# Designing a minibinder against an OB domain

The target was an OB domain-containing protein from Methanomassiliicoccales.

Target sequence: MNFTIKEAPGIGVEMANVKKIVDLKDREEVTMEVEVVKIFAPREFIRKDGRPGKVRNIMVKDDTGDCRLALWDDDTDLIERLGITVGSRLRCQDCYVKQTDYGTDVGKGKKGSIALI

Starting binder: LNLSSGEVYFLVGLLMMILDAYENDPKAARFLRGYMSESEIREMLSRLFQIAAADKDEIEEEFENND

The two are predicted to dock like this:
């Protein structure tokens, strides 16, 4: 039994779970590597409990498709802080997937990270 | 009005693109005023983002509990 010696997933999970947009599944946590296609302006809203909220969407692509990437609250500033522009390549780690009949959305949650590559 | 999760998501995308056109394309903005004002679009989008944020929080909570 020589394939049970694969290293513990906990250390390598971030690197081993890189998926293409075509392979994303609803309610999955994924890592993807993408190119920025369009950056929308941040938008403000009010949460149900009255607290302010902010969200920023960007369109990203890989060689298999495209999707939206949502950045919430303080993460809306990541665009400027990391110098992200159209054409930038990103690694989006531990992001949530929402997939419907209308398309694929990916969101950065609290545990997720975004880096230029 | 009872929108499915997919319908909320679709409308967010559509309204976000319309609002972007209002802000960045004067020709498109003039045409769009015949259908819905910029302030109506902002208000509707804000309400949809409220729903989307709640959905996101629920999803994150599920991952924390279902480890």
């Amino acid at each position: 039994m020589n394939f049970t010696i694969k290293e513990a997933p906990g250390i390598g999970v971030e690197m081993a779970n890189v998926k293409k947009i075509v392979d994303l599944k609803d309610r999955e946590e994924v890592t993807m590597e993408v190119e920025v296609v369009k950056i929308f302006a941040p938008r403000e809203f009010i949460r149900k409990d009255g607290r302010p909220g902010k969200v920023r969407n960007i369109m990203v692509k890989d060689d298999t498709g495209d999707c939206r990437l949502a950045l919430w609250d303080d993460d809306t500033d990541l665009i400027e802080r990391l110098g992200i522009t159209v054409g930038s390549r990103l690694r989006c780690q531990d992001c949530y997937v929402k997939q419907t009949d209308y398309g694929t959305d990916v969101g950065k949650g609290k545990k997720g990270s975004i880096a230029l590559i | 009005l009872n929108l499915s999760s997919g319908e909320v998501y679709f409308l967010v995308g559509l309204l976000m693109m319309i609002l972007d056109a209002y802000e960045n394309d004067p020709k498109a903005a003039r045409f769009l005023r015949g259908y819905m004002s910029e302030s109506e679009i902002r208000e509707m989008l804000s309400r949809l983002f409220q729903i989307a944020a709640a959905d996101k929080d629920e999803i994150e909570e599920e991952f924390e509990n279902n480890d």

All structures and effects on binding described here were computed, not measured.

## The target's Lys38–Phe45 stretch and Lys110 loop

The first design made four binder substitutions, Gly13Ala/Asp20Gln/Phe49Ala/Glu60Met. Gly13 had grazed the target's Arg68, and Asp20 had formed a salt bridge with its Lys38. Phe49 had rested on the target's Arg43, Phe45 and Val55, and Glu60 had hydrogen-bonded to its Lys110 backbone. The design ranked far below the start, with no reliable binding pose. Giving up several contacts without replacement was a plausible cause.

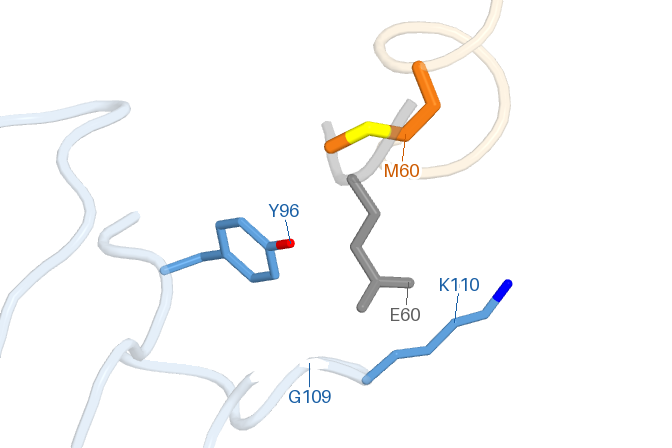
Glu60Met near target Tyr96, Gly109 and Lys110, with the old side chain gray, the new one orange and target residues blue. Here and below, any dashes link polar atoms that lie close in one sampled model; the text follows the consensus of the predictions, so the two can differ.

Phe49Arg alone replaced the ring lying against the target's Arg43, Phe45 and Val55. The calculation strongly disfavored it and found no convincing pose. A positive charge beside the target's Arg43 was probably repelled.

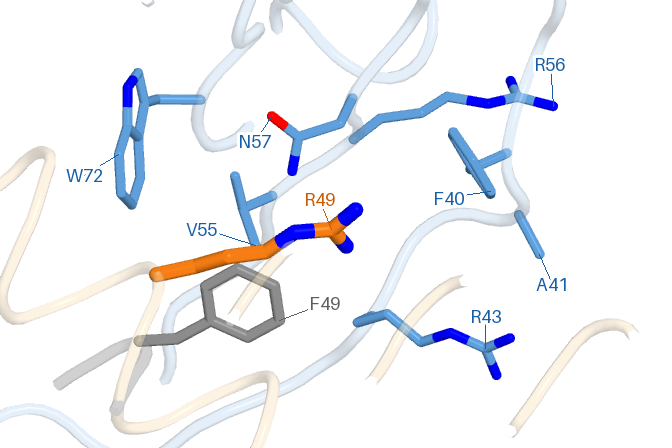
Phe49Arg near target Phe40, Arg43 and Val55.

Leu19Tyr/Asp20Gln/Ala52Ile/Glu60Leu altered two residues that touched the target's Arg43 and Trp72, Leu19 and Ala52, along with the partners of its Lys38 and Lys110. It ranked much lower, and its placement was uncertain. Neutral glutamine could not keep the Asp20 salt bridge, one possible reason among several.

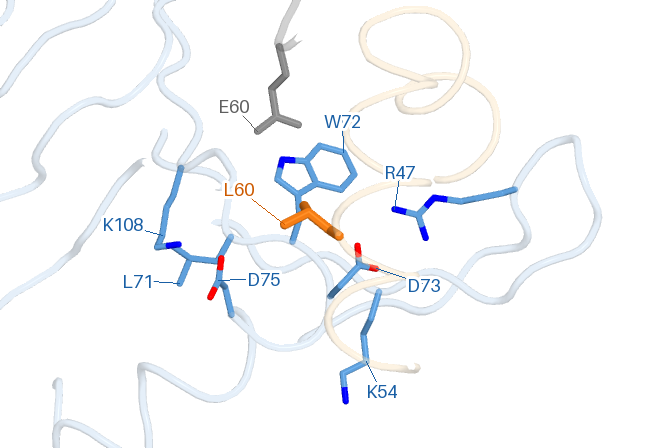
Glu60Leu with target Arg47, Trp72 and Lys108.

Glu60Lys reversed the charge of the residue contacting the target's Gly109 and Lys110. The ranking was essentially unchanged, and the starting binder was kept. Lys60 found no stable partner, suggesting that the glutamate's contacts were dispensable here.

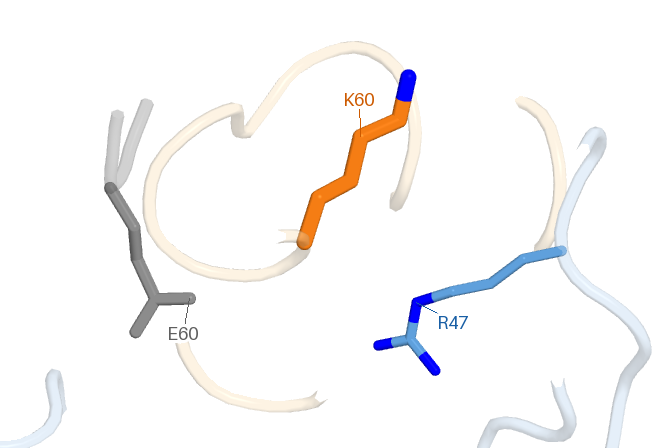
Glu60Lys with target Arg47.

## Around the target's Tyr102, Arg27 and Trp72

In Glu7Lys/Phe10Asn/Asp20Asn/Glu62Asp, the first two residues had leaned on the target's Tyr102, and the others had paired with its Lys38 and Arg27. This design was heavily disfavored and had no dependable pose. Losing nonpolar packing at position 10 or the charge at 20 could have been responsible.

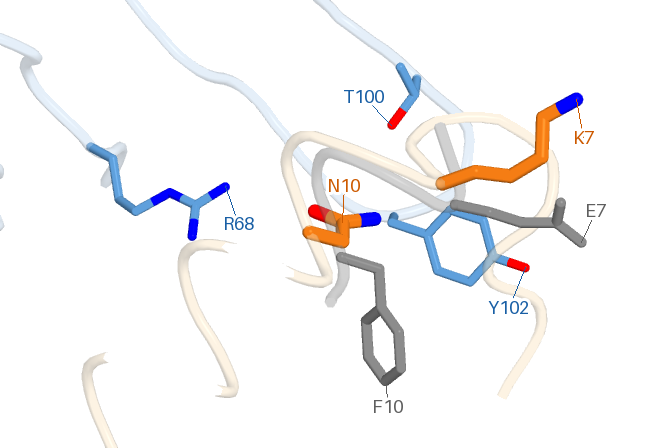
Phe10Asn and Glu7Lys near target Arg68, Thr100 and Tyr102.

Glu23Asp/Leu45Ile/Ala52Ser/Phe63Tyr came next. Glu23 had paired with the target's Arg43, Leu45 had lacked a regular partner, Ala52 had brushed its Trp72, and Phe63 had covered its Arg27, Glu28, Glu29 and Tyr96. The design ranked far lower. No trustworthy pose emerged to explain why such conservative substitutions cost so much.

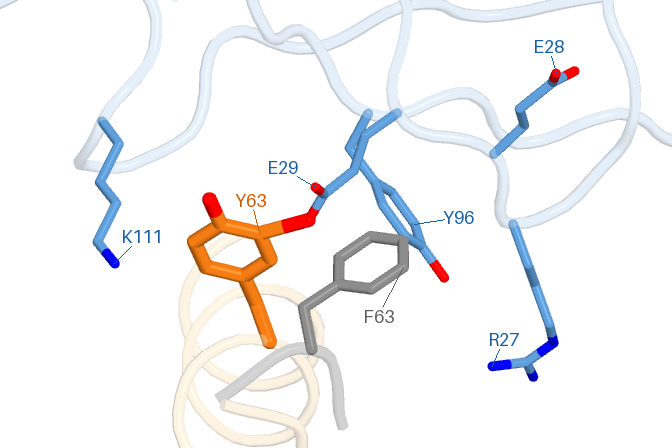
Phe63Tyr near target Arg27, Glu28, Glu29 and Tyr96.

Gly13Ala added a methyl group where the binder had only skimmed the target's Arg68. It ranked about level with the start and was not retained. Ala13 packed against Arg68, but the binder's Tyr9 lost its backbone hydrogen bond to that residue, so gains and losses may have canceled.

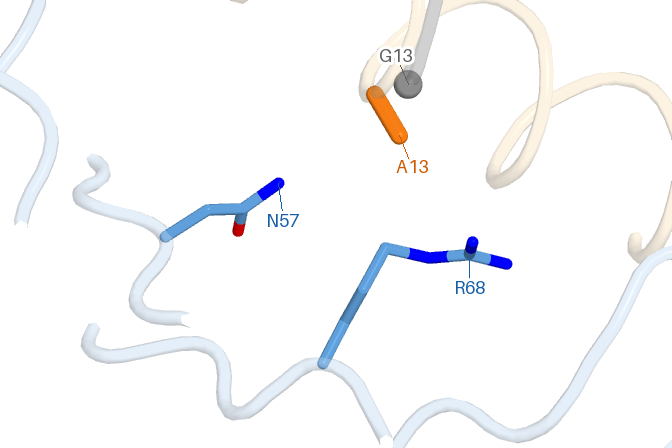
Gly13Ala beside target Asn57 and Arg68.

Ala53Met/Asp55Pro/Lys56Arg/Glu60Leu reworked the binder's third helix. Ala53 had sat against the target's Phe45 and Trp72, Asp55 had paired with its Lys98, Lys56 had lain on its Trp72, and Glu60 had reached its Lys110. The calculation disfavored this by a wide margin and could not settle on a pose. Proline may have distorted the helix, or methionine crowded the aromatic rings.

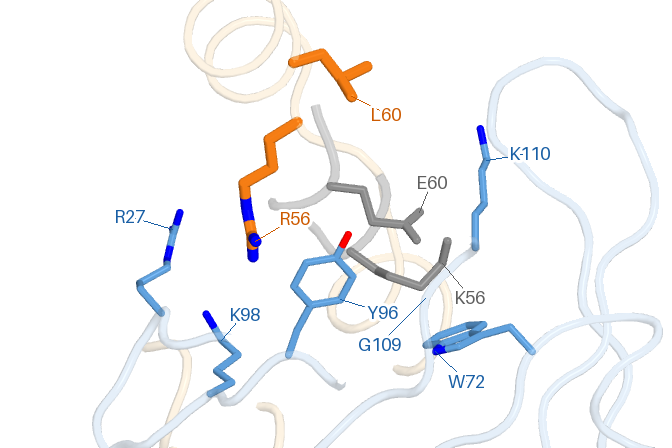
Lys56Arg and Glu60Leu near target Trp72, Tyr96 and Lys110.

Asp20Gly/Arg42Phe/Ala53Lys/Glu62Lys removed the acidic partners of the target's Lys38 and Arg27, an arginine near its Arg43, and the alanine against its Phe45 and Trp72. The ranking fell steeply, with no credible pose. Trading acids for lysines probably suited this basic surface poorly, whatever was gained by removing Arg42.

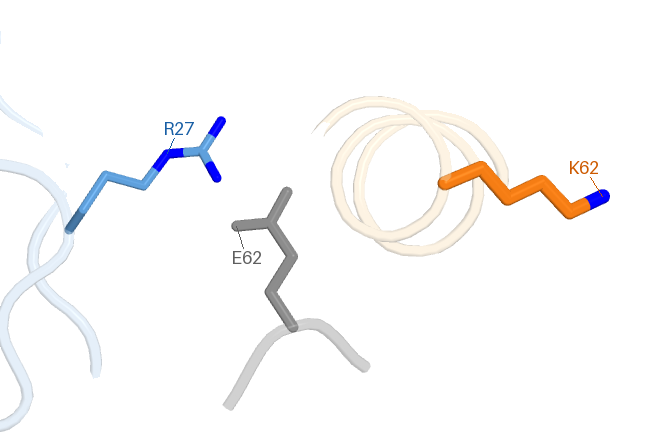
Glu62Lys near target Arg27.

Phe10Leu put a smaller hydrophobic side chain in place of the ring touching the target's Tyr102. The calculation favored it, and it became the best design so far. Leu10 kept that contact, while the binder's Tyr9 gained packing on the target's Thr100, Tyr102 and Gly103. Leucine may have let this loop settle closer to Tyr9.

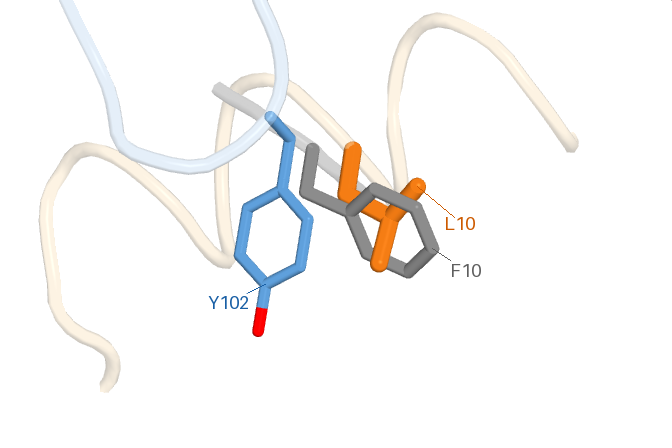
Phe10Leu against target Tyr102.

## The target's Arg43, Arg68 and Lys98

On the Leu10 background came Ser5Gly/Gly13Asp/Leu19Val/Glu23Thr. Ser5 had lightly touched the target's Lys98 and Thr100, Gly13 had grazed its Arg68, and Leu19 and Glu23 had engaged its Arg43. The design ranked lower. Val19 hardly reached Arg43, Thr23 lost the salt bridge, and Asp13 formed none with Arg68. Loosening the hold on Arg43 without compensation was a likely cost.

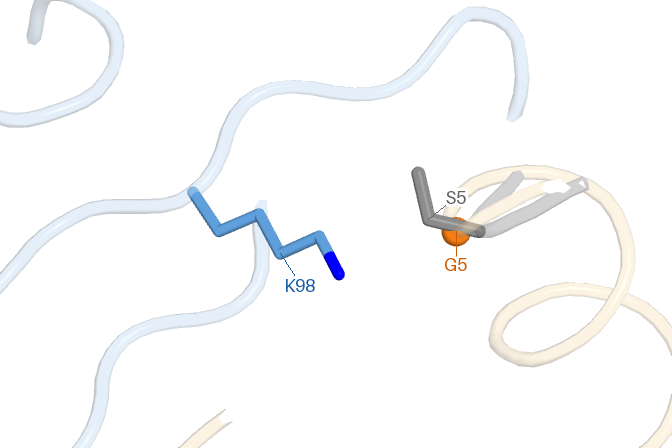
Ser5Gly near target Lys98.

Met16Asn/Phe49Asp/Ala52Tyr/Asp55Glu was also built on the Leu10 design. Met16 had packed on the target's Phe40, Asn57 and Arg68, and Phe49 on its Arg43, Phe45 and Val55. Ala52 had just reached its Trp72, and Asp55 had paired with its Lys98. This design ranked higher, and all four substitutions were carried forward.

Tyr52 packed on the target's Val55, Trp72 and Asp105 and hydrogen-bonded to its Asn57, Arg68 and Asp105. Asp49 took over from the binder's Glu23 as the salt-bridge partner of the target's Arg43, which Asn16 also touched, and Glu55 kept the pairing with Lys98. A space-filling ring with a hydroxyl and a complementary charge could both have helped, but neither was tested alone.

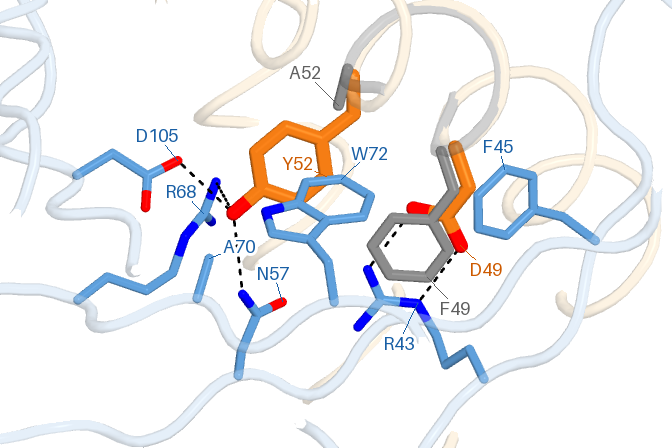
Ala52Tyr and Phe49Asp among target Arg43, Phe45, Asn57, Arg68, Trp72 and Asp105.

Leu10Val/Gln50Phe/Glu55Tyr/Phe63Ile changed the residues contacting, in order, the target's Tyr102, Ile46 backbone, Lys98, and patch around Tyr96. The calculation disfavored it relative to the best design so far. Val10 still met Tyr102, but Phe50 lost the hydrogen bond, Tyr55 lost the salt bridge, and Ile63 touched only the target's Glu29. Any of these losses might have mattered.

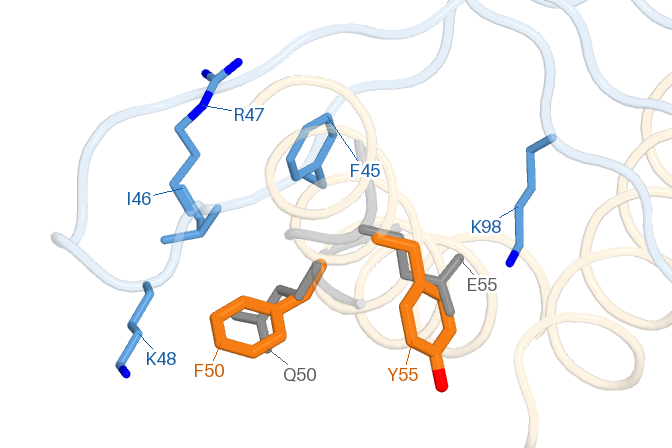
Gln50Phe and Glu55Tyr near target Ile46, Arg47, Lys48 and Lys98.

Glu7Gly/Val12Ala/Tyr52Glu/Glu64Asp altered three residues with only glancing contacts, plus the tyrosine bonded to the target's Asn57, Arg68 and Asp105. It ranked below the best design so far. Glu52 formed salt bridges with the target's Arg68 and Lys98 but sat near its negative Asp105. That repulsion and the missing ring may have outweighed the new pairs.

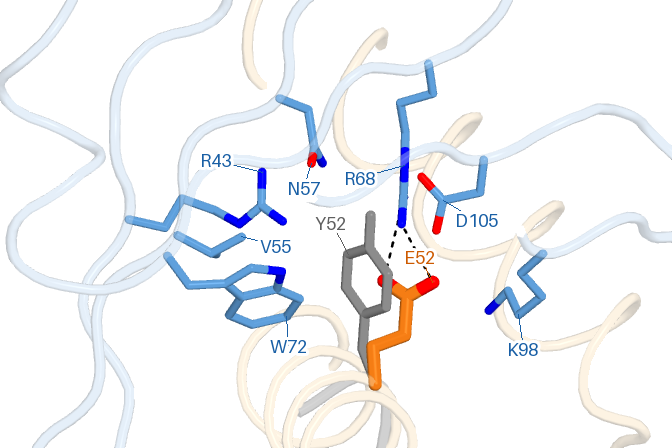
Tyr52Glu among target Asn57, Arg68, Trp72, Lys98 and Asp105.

Glu7Arg/Asp20Arg/Asp49Glu/Glu62Met changed one residue at the edge of the target's Tyr102 and three paired with its Lys38, Arg43 and Arg27. It was strongly disfavored, leaving no reliable pose. Arg20 would have faced the like charge of Lys38, a plausible contributor.

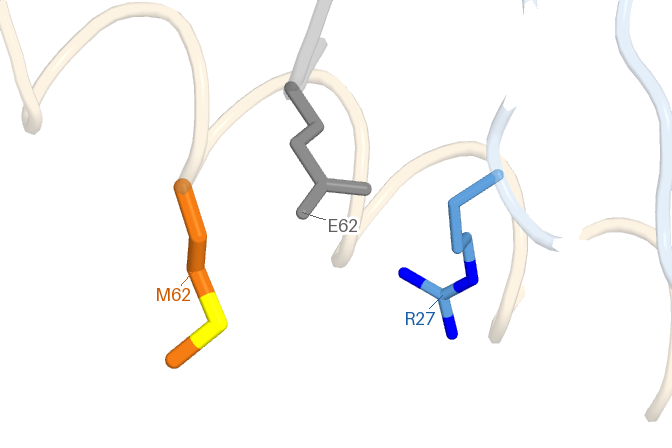
Glu62Met near target Arg27.

## The target's Asp101–Lys111 stretch

In Gly6Ser/Glu23Met/Lys56Gln/Glu61Lys, Gly6 had skimmed the target's Thr100 and Tyr102, Glu23 had grazed its Ala41, Lys56 had rested on its Trp72, and Glu61 had made no lasting contact. The calculation favored this design, which became the best design so far. Ser6 hydrogen-bonded to the target's Asp101 backbone, and Gln56 to its Lys108 backbone while packing on Trp72 and Gly107. Met23 and Lys61 made little or no contact, so the new hydrogen bonds were the likelier explanation.

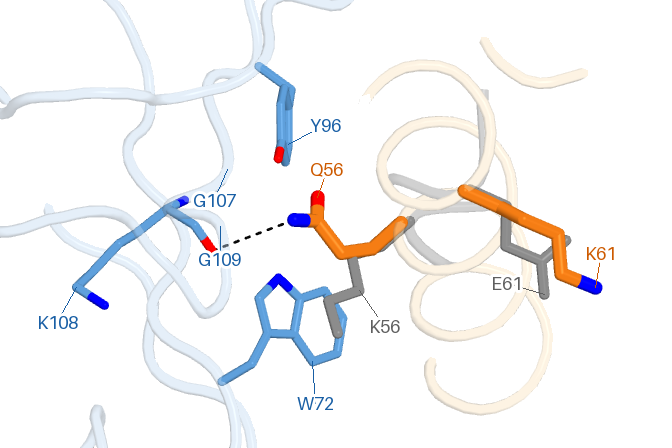
Lys56Gln and Glu61Lys with target Trp72, Gly107 and Lys108.

Tyr9Phe/Asn16Gln/Asp49Ser/Tyr52Ala was made from that design. Tyr9 had lain along the target's Arg68 and Tyr102 loop, Asn16 and Asp49 had bonded to its Arg43, and Tyr52 to its Asn57, Arg68 and Asp105. The result ranked far lower. Phe9 kept its contacts, but Gln16 and Ser49 let go of Arg43, and Ala52 touched only the target's Trp72. Dismantling both polar networks probably drove the drop.

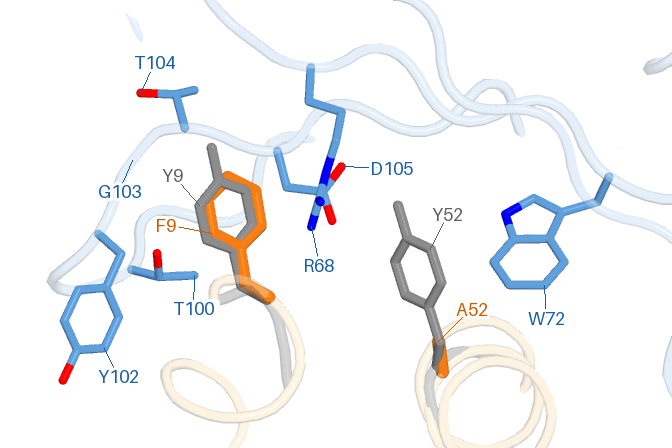
Tyr9Phe and Tyr52Ala near target Arg68, Trp72, Tyr102 and Asp105.

Leu45Phe/Glu60Asp/Phe63Trp/Glu64Ile changed the residues on the target's Arg43, Lys110 loop and Arg27–Tyr96 patch, plus one without a stable partner. The calculation disfavored it. Phe45 of the binder still met Arg43, but Asp60 and Trp63 both left the target's Tyr96, and the binder's Gln56 lost its backbone hydrogen bond. The larger Trp63, now touching the target's Glu29, Cys95 and Lys111, may have shifted the helix.

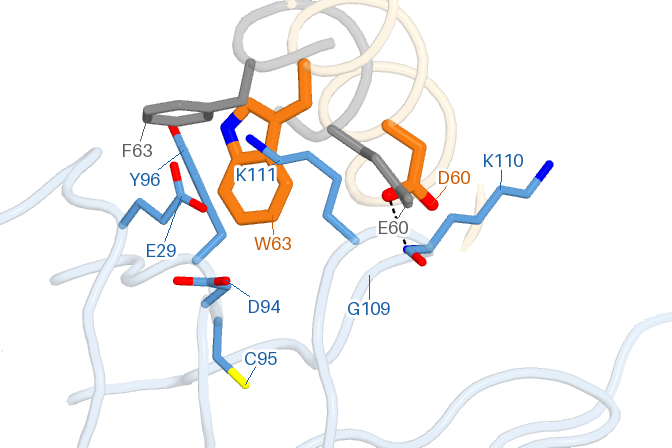
Phe63Trp and Glu60Asp near target Glu29, Tyr96, Lys110 and Lys111.

## What this target asks of a binder

The best design overall combined Phe10Leu, Met16Asn/Phe49Asp/Ala52Tyr/Asp55Glu and Gly6Ser/Glu23Met/Lys56Gln/Glu61Lys. It ranked far above the start, with a confidently predicted interface.

Final binder: LNLSSSEVYLLVGLLNMILDAYMNDPKAARFLRGYMSESEIREMLSRLDQIYAAEQDEIEKEFENND

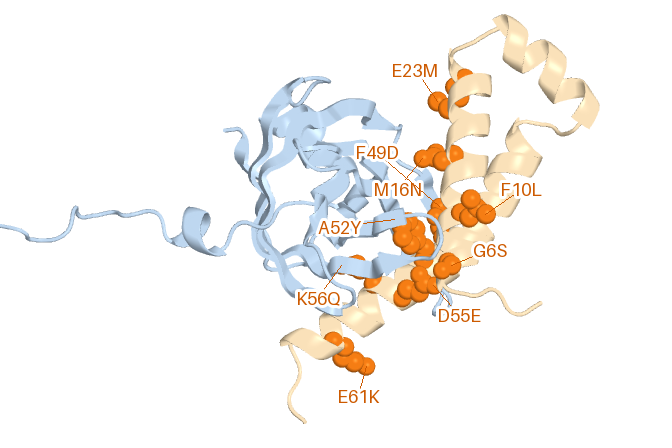
The final complex, with the target pale blue, the binder pale orange and side chains that differ from the start as orange spheres.

The predictions favored acidic residues at binder positions 20, 49, 55 and 62, facing the target's Lys38, Arg43, Lys98 and Arg27. They favored tyrosine at 52, where it could both pack and hydrogen-bond, and leucine at 10 beside an aromatic residue at 9. The best design also had small Ala53 against the target's Phe45 and Trp72, Phe63 over its Tyr96, and Asn16 bonded to its Arg43. Its polar Ser6, Gln50 and Gln56 reached the target's backbone.

The calculations argued against arginine at 49 and against designs that replaced Asp20, Tyr52 or Phe63, enlarged Ala53, or put proline in the third helix. Most of these preferences were inferred from combined substitutions; only the benefit of Leu10, the cost of Arg49 and the tolerance of Ala13 and Lys60 were isolated.